Mutational analysis of a nanobody against a Nitrosotenuis protein

The target is a Nitrosopumilus output domain-containing protein from Nitrosotenuis, or possibly one domain of it. The site is largely helical, and a 117-residue nanobody approaches it mainly through CDR1 and CDR3.

Target sequence: MVRISDEIERDVIHLIVEKRLFSISKQTCDLVGNRLQEKYGCYFDKCLEHPEYLLDILSEAYGASAKNIVNQILDDLEQLSITPKIESFQTRLTKFVS

Starting nanobody: QVQLVESGGGLVQAGGSLRLSCAASGISFIFYDVAWYRQDPGKQRALVARITTDGSTNYDDSVKGRFTISRDNAKNTVHLQMNSLKPEDTAVYYCNAVTVDGIANYWGQGTQVTVSS

In silico complex, binder last:
Amino acid sequence: MVRISDEIERDVIHLIVEKRLFSISKQTCDLVGNRLQEKYGCYFDKCLEHPEYLLDILSEAYGASAKNIVNQILDDLEQLSITPKIESFQTRLTKFVS
Amino acid sequence: QVQLVESGGGLVQAGGSLRLSCAASGISFIFYDVAWYRQDPGKQRALVARITTDGSTNYDDSVKGRFTISRDNAKNTVHLQMNSLKPEDTAVYYCNAVTVDGIANYWGQGTQVTVSS
């Protein structure tokens, strides 16, 4: 039960992050995903547990403009039902843009 | 803080060579198309050479065969090898880094190249 819920939450965060980056461009999405794999050995599915990985890569990709992308992700998250893990993810991203 | 720092400019006689370097901090060049631009007094900056994230290159016709742009993503640097220099190559050269989506766009401070006859 908990494992199934964790998989759903990870899949939702994966989709939101990937969709946001893809909306910029397929190339942007591919580059960020490839860099996550290269540096951290993971993909967007680990962003829920490791928001710091995503934020590090977005900083490498955009510098100061990373805050704009993270704010867009936060906007995309507004319509989700809040679980403790998703709330923790949102809090970490909010700290980054504050 | 994002910073692009150019180096390697200077005074050289016609026919000589220079190697310009652009080093980045605060961003990783693996996400950027990087270019060298030149600026003449009173004019807009003009493209000299560009290297894309996938390594494809593009050159202004006036420098083809003489200049070579290269990137070293591991060292977070881009270089412009300038051979067979001519007095008309005299200009301030700027490094530019832009994401493919154009969201992030950074410039260096420039380095002077002066080619004496």

Numbering runs sequentially along each chain, following no antibody scheme, and residues belong to the nanobody unless labelled as the target's. Initially, CDR1 lies against target L31, V32, R35, E60 and A61, while CDR3 meets target I24, Q27, T28, Y62 and A64. All structures and effects on binding come from computation rather than experiment.

1. D101Y, made in the starting design, is predicted to weaken binding greatly. In CDR3, D101 rests against target I24 and hydrogen-bonds to target T28 and Y62, whereas the mutant cannot be placed reliably. A bulky ring probably cannot replace a compact carboxylate between two hydroxyls.

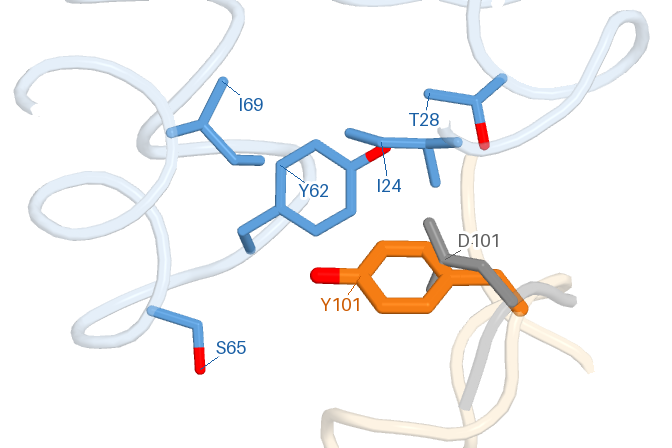
D101Y near target I24, T28 and Y62, with the old side chain gray, the new one orange and target residues blue. Dashes in these pictures mark polar contacts in a single prediction; only those that persist from model to model count as bonds in the text.

2. I30W has a large positive predicted effect, and this variant becomes the current lead. In CDR1, isoleucine touches only target R35. Tryptophan lies against target N34, R35 and E38 and hydrogen-bonds to the backbone of target L31, suggesting that both its broad ring and its NH are useful. V100 also gains contact with target L31, and D101 with target Y62.

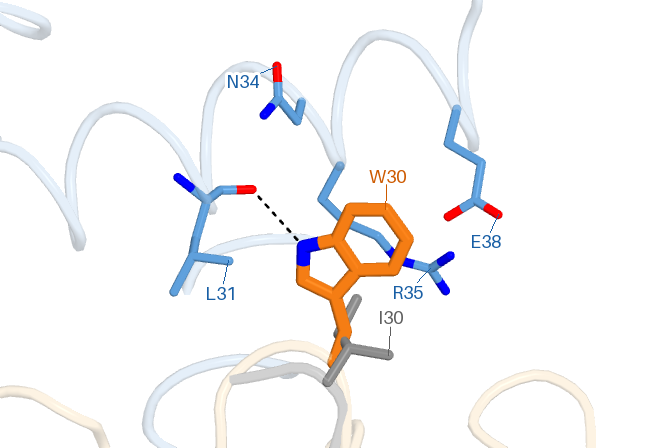
I30W beside target L31, N34, R35 and E38.

3. S28K is predicted to weaken binding and is set aside. Either CDR1 residue touches target E60 and forms a backbone-to-backbone hydrogen bond with it. W30, however, trades target N34, E38 and its backbone bond for target V32, I57 and a hydrogen bond to target E60. These changes do not clearly explain the loss.

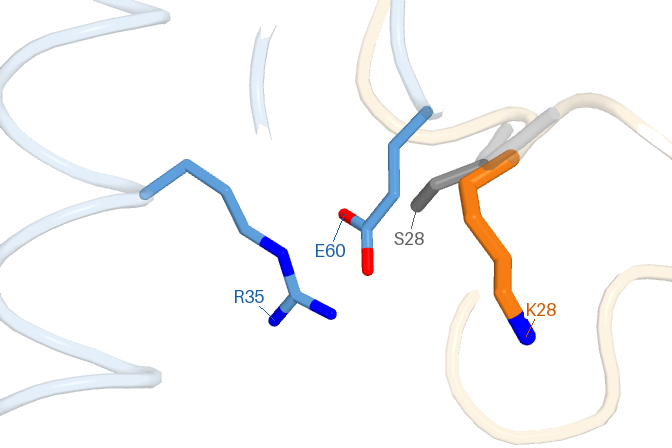
S28K with target R35 and E60.

4. D33N leaves predicted binding essentially unchanged, and the current lead stands. Neither residue at this CDR1 position contacts the target steadily, which may be why removing the charge matters little.

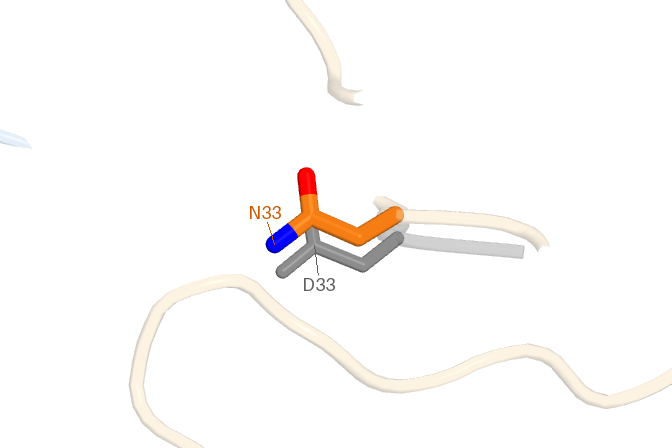
D33N, with no target residue close enough to draw.

5. For F29V+W30L+V100P, the predicted effect is strongly negative, and no dependable complex emerges. F29 has no stable target contact, but W30L removes the ring lying against target R35, and V100P constrains CDR3 beside target Q27 and L31. Their contributions cannot be separated, and none is kept.

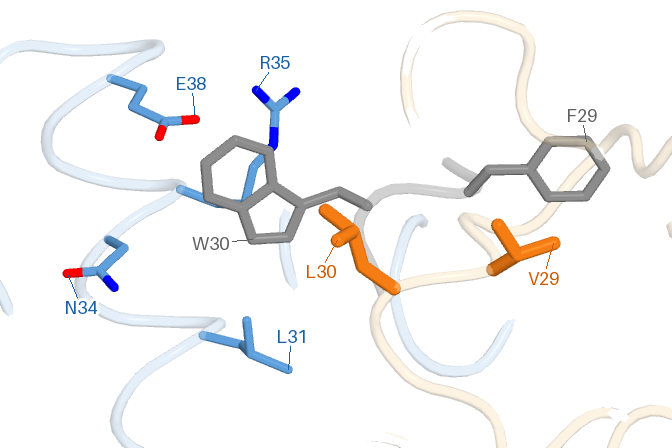
W30L and F29V, shown with target L31, N34, R35 and E38.

6. S28K+Y32H+T53V is predicted to strengthen binding, and all three mutations join the current lead. K28 keeps the backbone bond to target E60, and H32, like tyrosine, touches target A61 and bonds to its backbone. In CDR2, V53 gives up threonine's hydrogen bond to target Q27 and only grazes the surface. W30 shifts as in round 3. Since S28K alone is unfavorable, the gain presumably arises from the other mutations or from the combination.

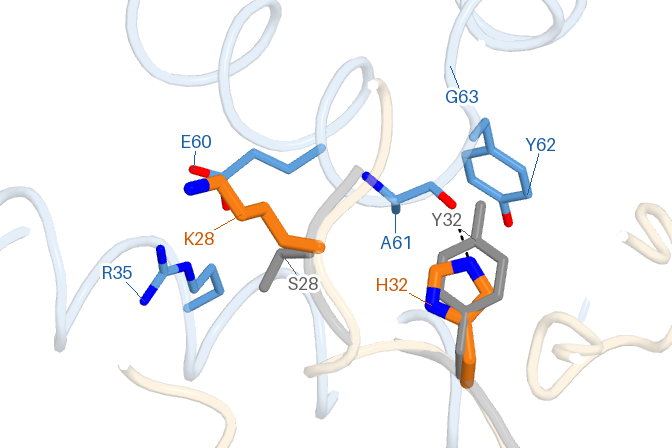
Y32H and S28K near target R35, E60, A61 and Y62.

7. The predicted effect of F31L is positive, and it is carried forward. Leucine preserves this CDR1 position's contacts with target L31, A61 and Y62 but releases target T28, to which D101 regains a hydrogen bond. I27 now meets target E60, and V53 settles against target L31. The smaller hydrophobic side chain may let its neighbors seat better.

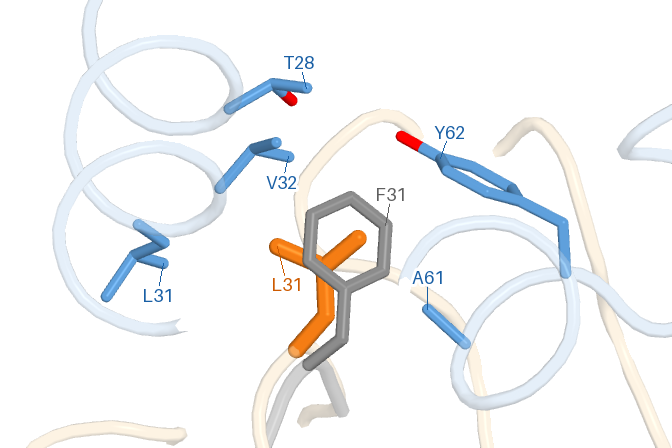
F31L among target T28, L31, A61 and Y62.

8. I27L+V53R+D101Y is predicted to weaken binding sharply and is discarded. The variant has no trustworthy placement. It alters the residue touching target E60, puts a charge beside hydrophobic target L31 and removes the carboxylate linking target T28 and Y62. Round 1 suggests that D101Y could suffice for the loss.

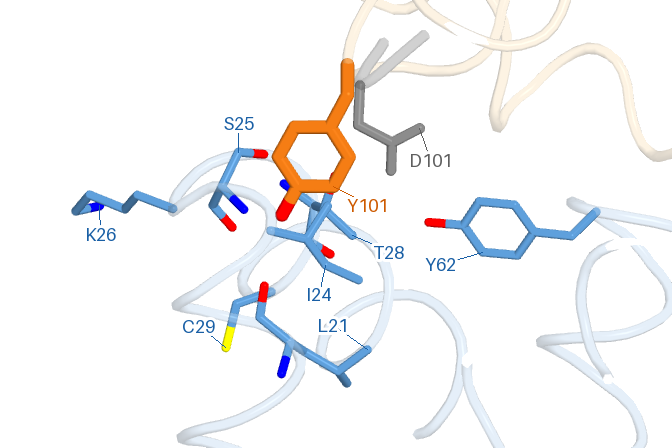
D101Y overlaid on the earlier design's pose, near target I24, S25, T28 and Y62.

9. V100L has a large negative predicted effect, so valine stays. Valine contacts target Q27 and L31, while leucine retains only the former. D101 also loses its bond to target T28, and I103 leaves target I24, suggesting that the longer side chain displaces this stretch of CDR3.

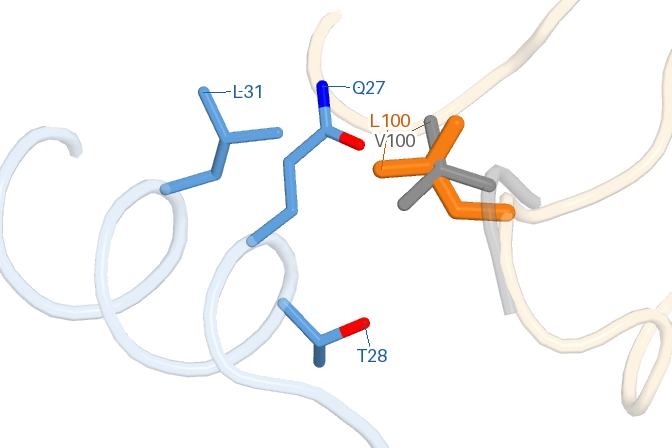
V100L beside target Q27, T28 and L31.

10. Y106T is neutral for predicted binding and is not adopted. This CDR3 tyrosine hydrogen-bonds to the backbone of target Y62, whereas threonine makes no lasting contact. The bond appears dispensable.

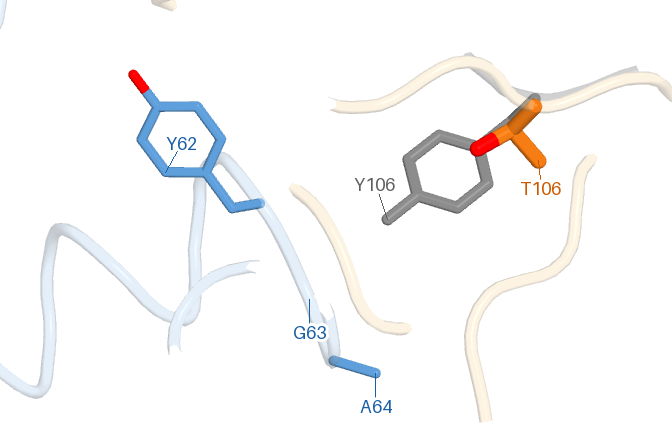
Y106T near target Y62, G63 and A64.

11. With K28R+H32F+I103P, predicted binding weakens greatly, and the current lead is retained. No reliable pose is found. Phenylalanine cannot reproduce histidine's side-chain hydrogen bond to target A61, and proline may distort CDR3 where I103 covers target I24 and Y62, but no single cause is isolated.

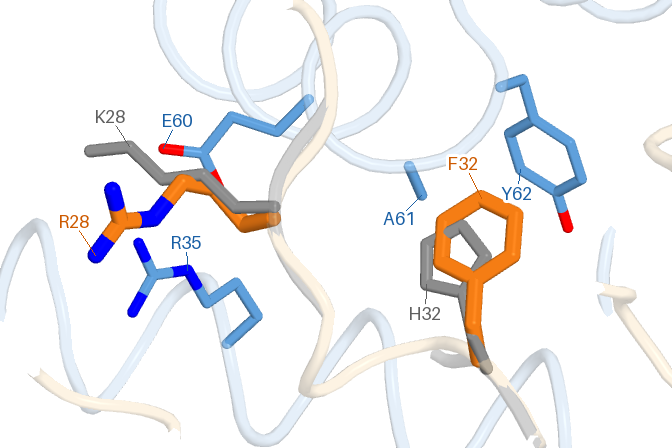
K28R and H32F overlaid on the earlier design's pose, with target R35, E60, A61 and Y62.

12. W30Y is predicted to weaken binding and is dropped. Both rings contact target L31, V32, R35, I57, E60 and A61, but tyrosine bonds to the backbone of target I57 instead of to target E60. The larger indole may fill this pocket better or offer a better-placed donor.

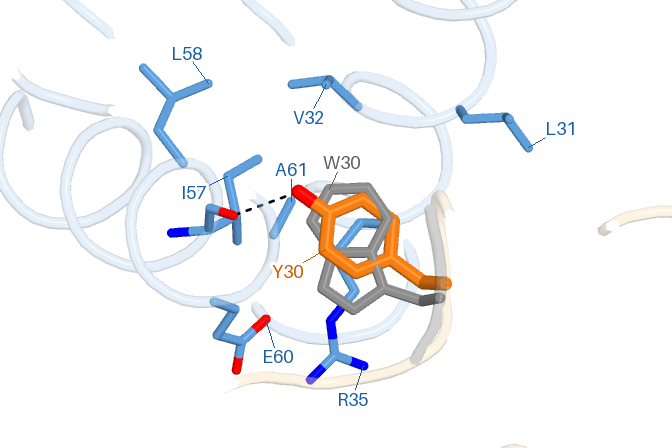
W30Y among target L31, V32, R35, I57, E60 and A61.

13. T99S+D101P+Y106F has a strongly negative predicted effect and is not kept. All three original CDR3 residues engage target Y62, and the variant cannot be positioned with confidence. Because the Y106 hydrogen bond seems expendable, losing the D101 carboxylate is a likelier cause, although proline's rigidity or T99S may contribute.

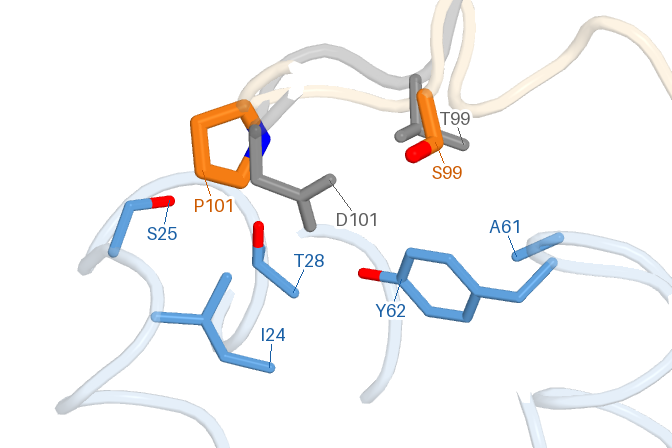
D101P and T99S near target I24, T28 and Y62.

14. W30M is predicted to weaken binding greatly, so tryptophan remains. Methionine reaches only target R35 and lacks the bond to target E60. Nanobody L31 also loses target L31 and Y62, and new contacts, such as V2 with target G63, evidently do not compensate. A flexible chain seems to anchor CDR1 less well than a ring.

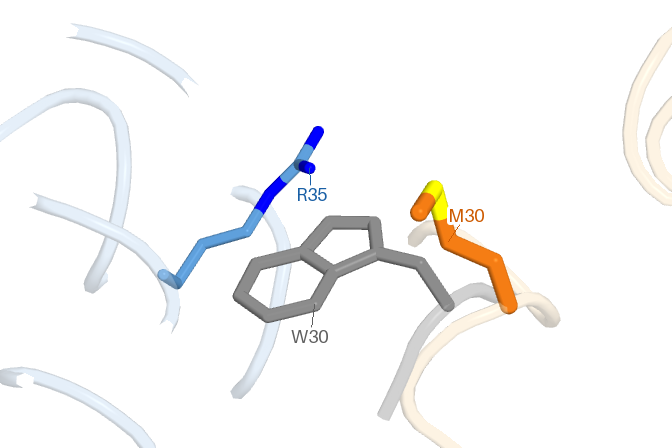
W30M beside target R35, with the earlier nanobody overlaid on the new pose.

15. G26H makes no appreciable difference to predicted binding and is left out. Both residues merely brush target S59 and E60, consistent with a CDR1 position at the rim of the interface.

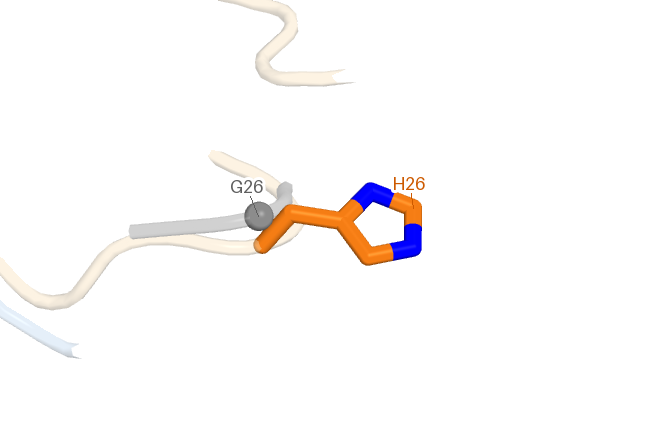
G26H, with no target residue near enough to show.

16. For H32R, the predicted effect is negative, and histidine is kept. Arginine preserves the bond to the backbone of target A61 but no longer rests against that residue. I27 loses target E60, V100 loses target L31, and Y106 loses its bond to target Y62. A ring may fit here more snugly than a long, charged chain.

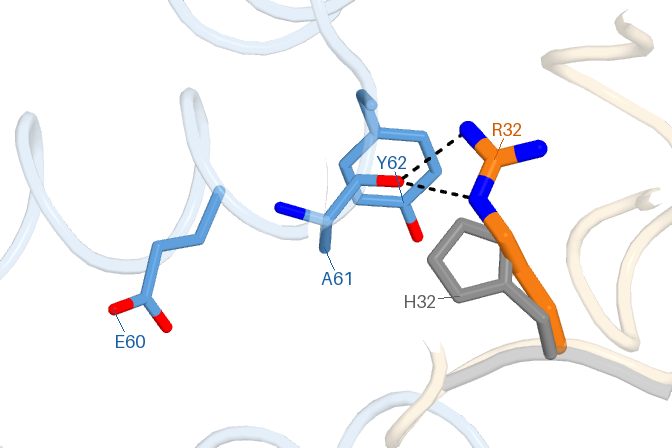
H32R with target E60, A61 and Y62.

17. L31A+D101I+Y106R is predicted to weaken binding severely and is discarded. The model yields no convincing complex. Alanine offers less hydrophobic surface to target L31, A61 and Y62, and isoleucine's side chain cannot hydrogen-bond to target T28 or Y62. Either change may matter, as may the new charge at position 106.

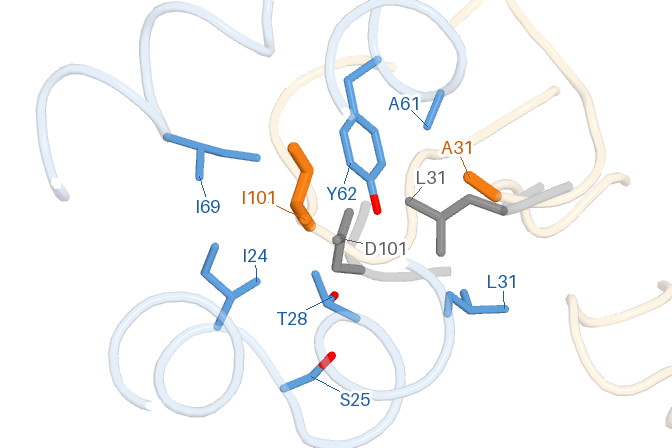
D101I and L31A near target I24, T28, L31, A61 and Y62.

18. Y106N leaves predicted binding about the same and is not adopted. Asparagine forms no persistent contact, so the bond to the backbone of target Y62 again disappears at little apparent cost.

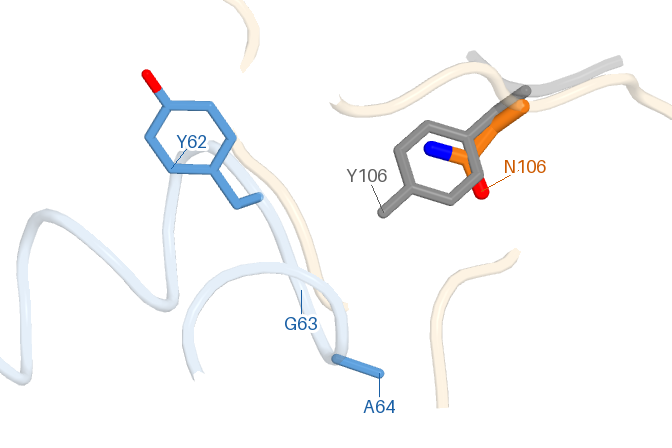
Y106N beside target Y62, G63 and A64.

The best design is that of round 7, S28K+I30W+F31L+Y32H+T53V. Its interface is modelled with confidence, and it is predicted to bind far more strongly than the starting nanobody.

Final nanobody: QVQLVESGGGLVQAGGSLRLSCAASGIKFWLHDVAWYRQDPGKQRALVARITVDGSTNYDDSVKGRFTISRDNAKNTVHLQMNSLKPEDTAVYYCNAVTVDGIANYWGQGTQVTVSS

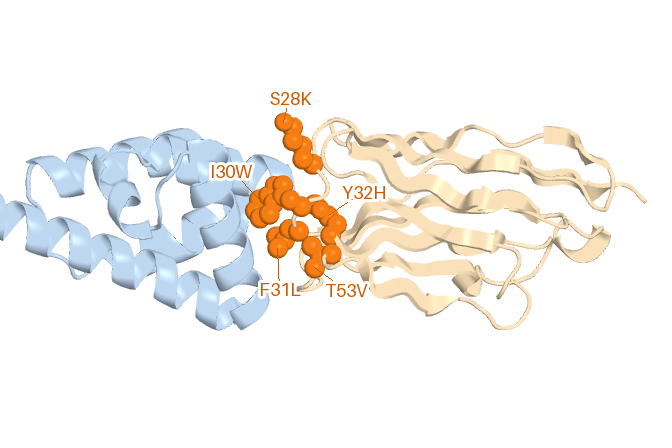
The final complex, with the target pale blue, the nanobody pale orange and the side chains that differ from the start as orange spheres.

In CDR1, the predictions favor a large aromatic residue at position 30, among target L31, V32, R35, I57, E60 and A61. Tryptophan is preferred to tyrosine, and strongly to methionine or isoleucine. Leucine suits position 31 better than phenylalanine, and position 32 appears to want a ring that both touches and hydrogen-bonds to target A61. Position 28 bonds to target E60 through its backbone, and K28, H32 and V53 are supported as an improvement only together.

In CDR3, the predictions favor compact valine at position 100 and aspartate at 101, between target T28 and Y62, with T99, I103 and A104 also surrounding that tyrosine. Leucine at 100, arginine at 32 and replacement of D101 are best avoided, although only tyrosine is tested alone at 101. Positions 26, 33 and 106 tolerate the single mutations tried, without predicted gain.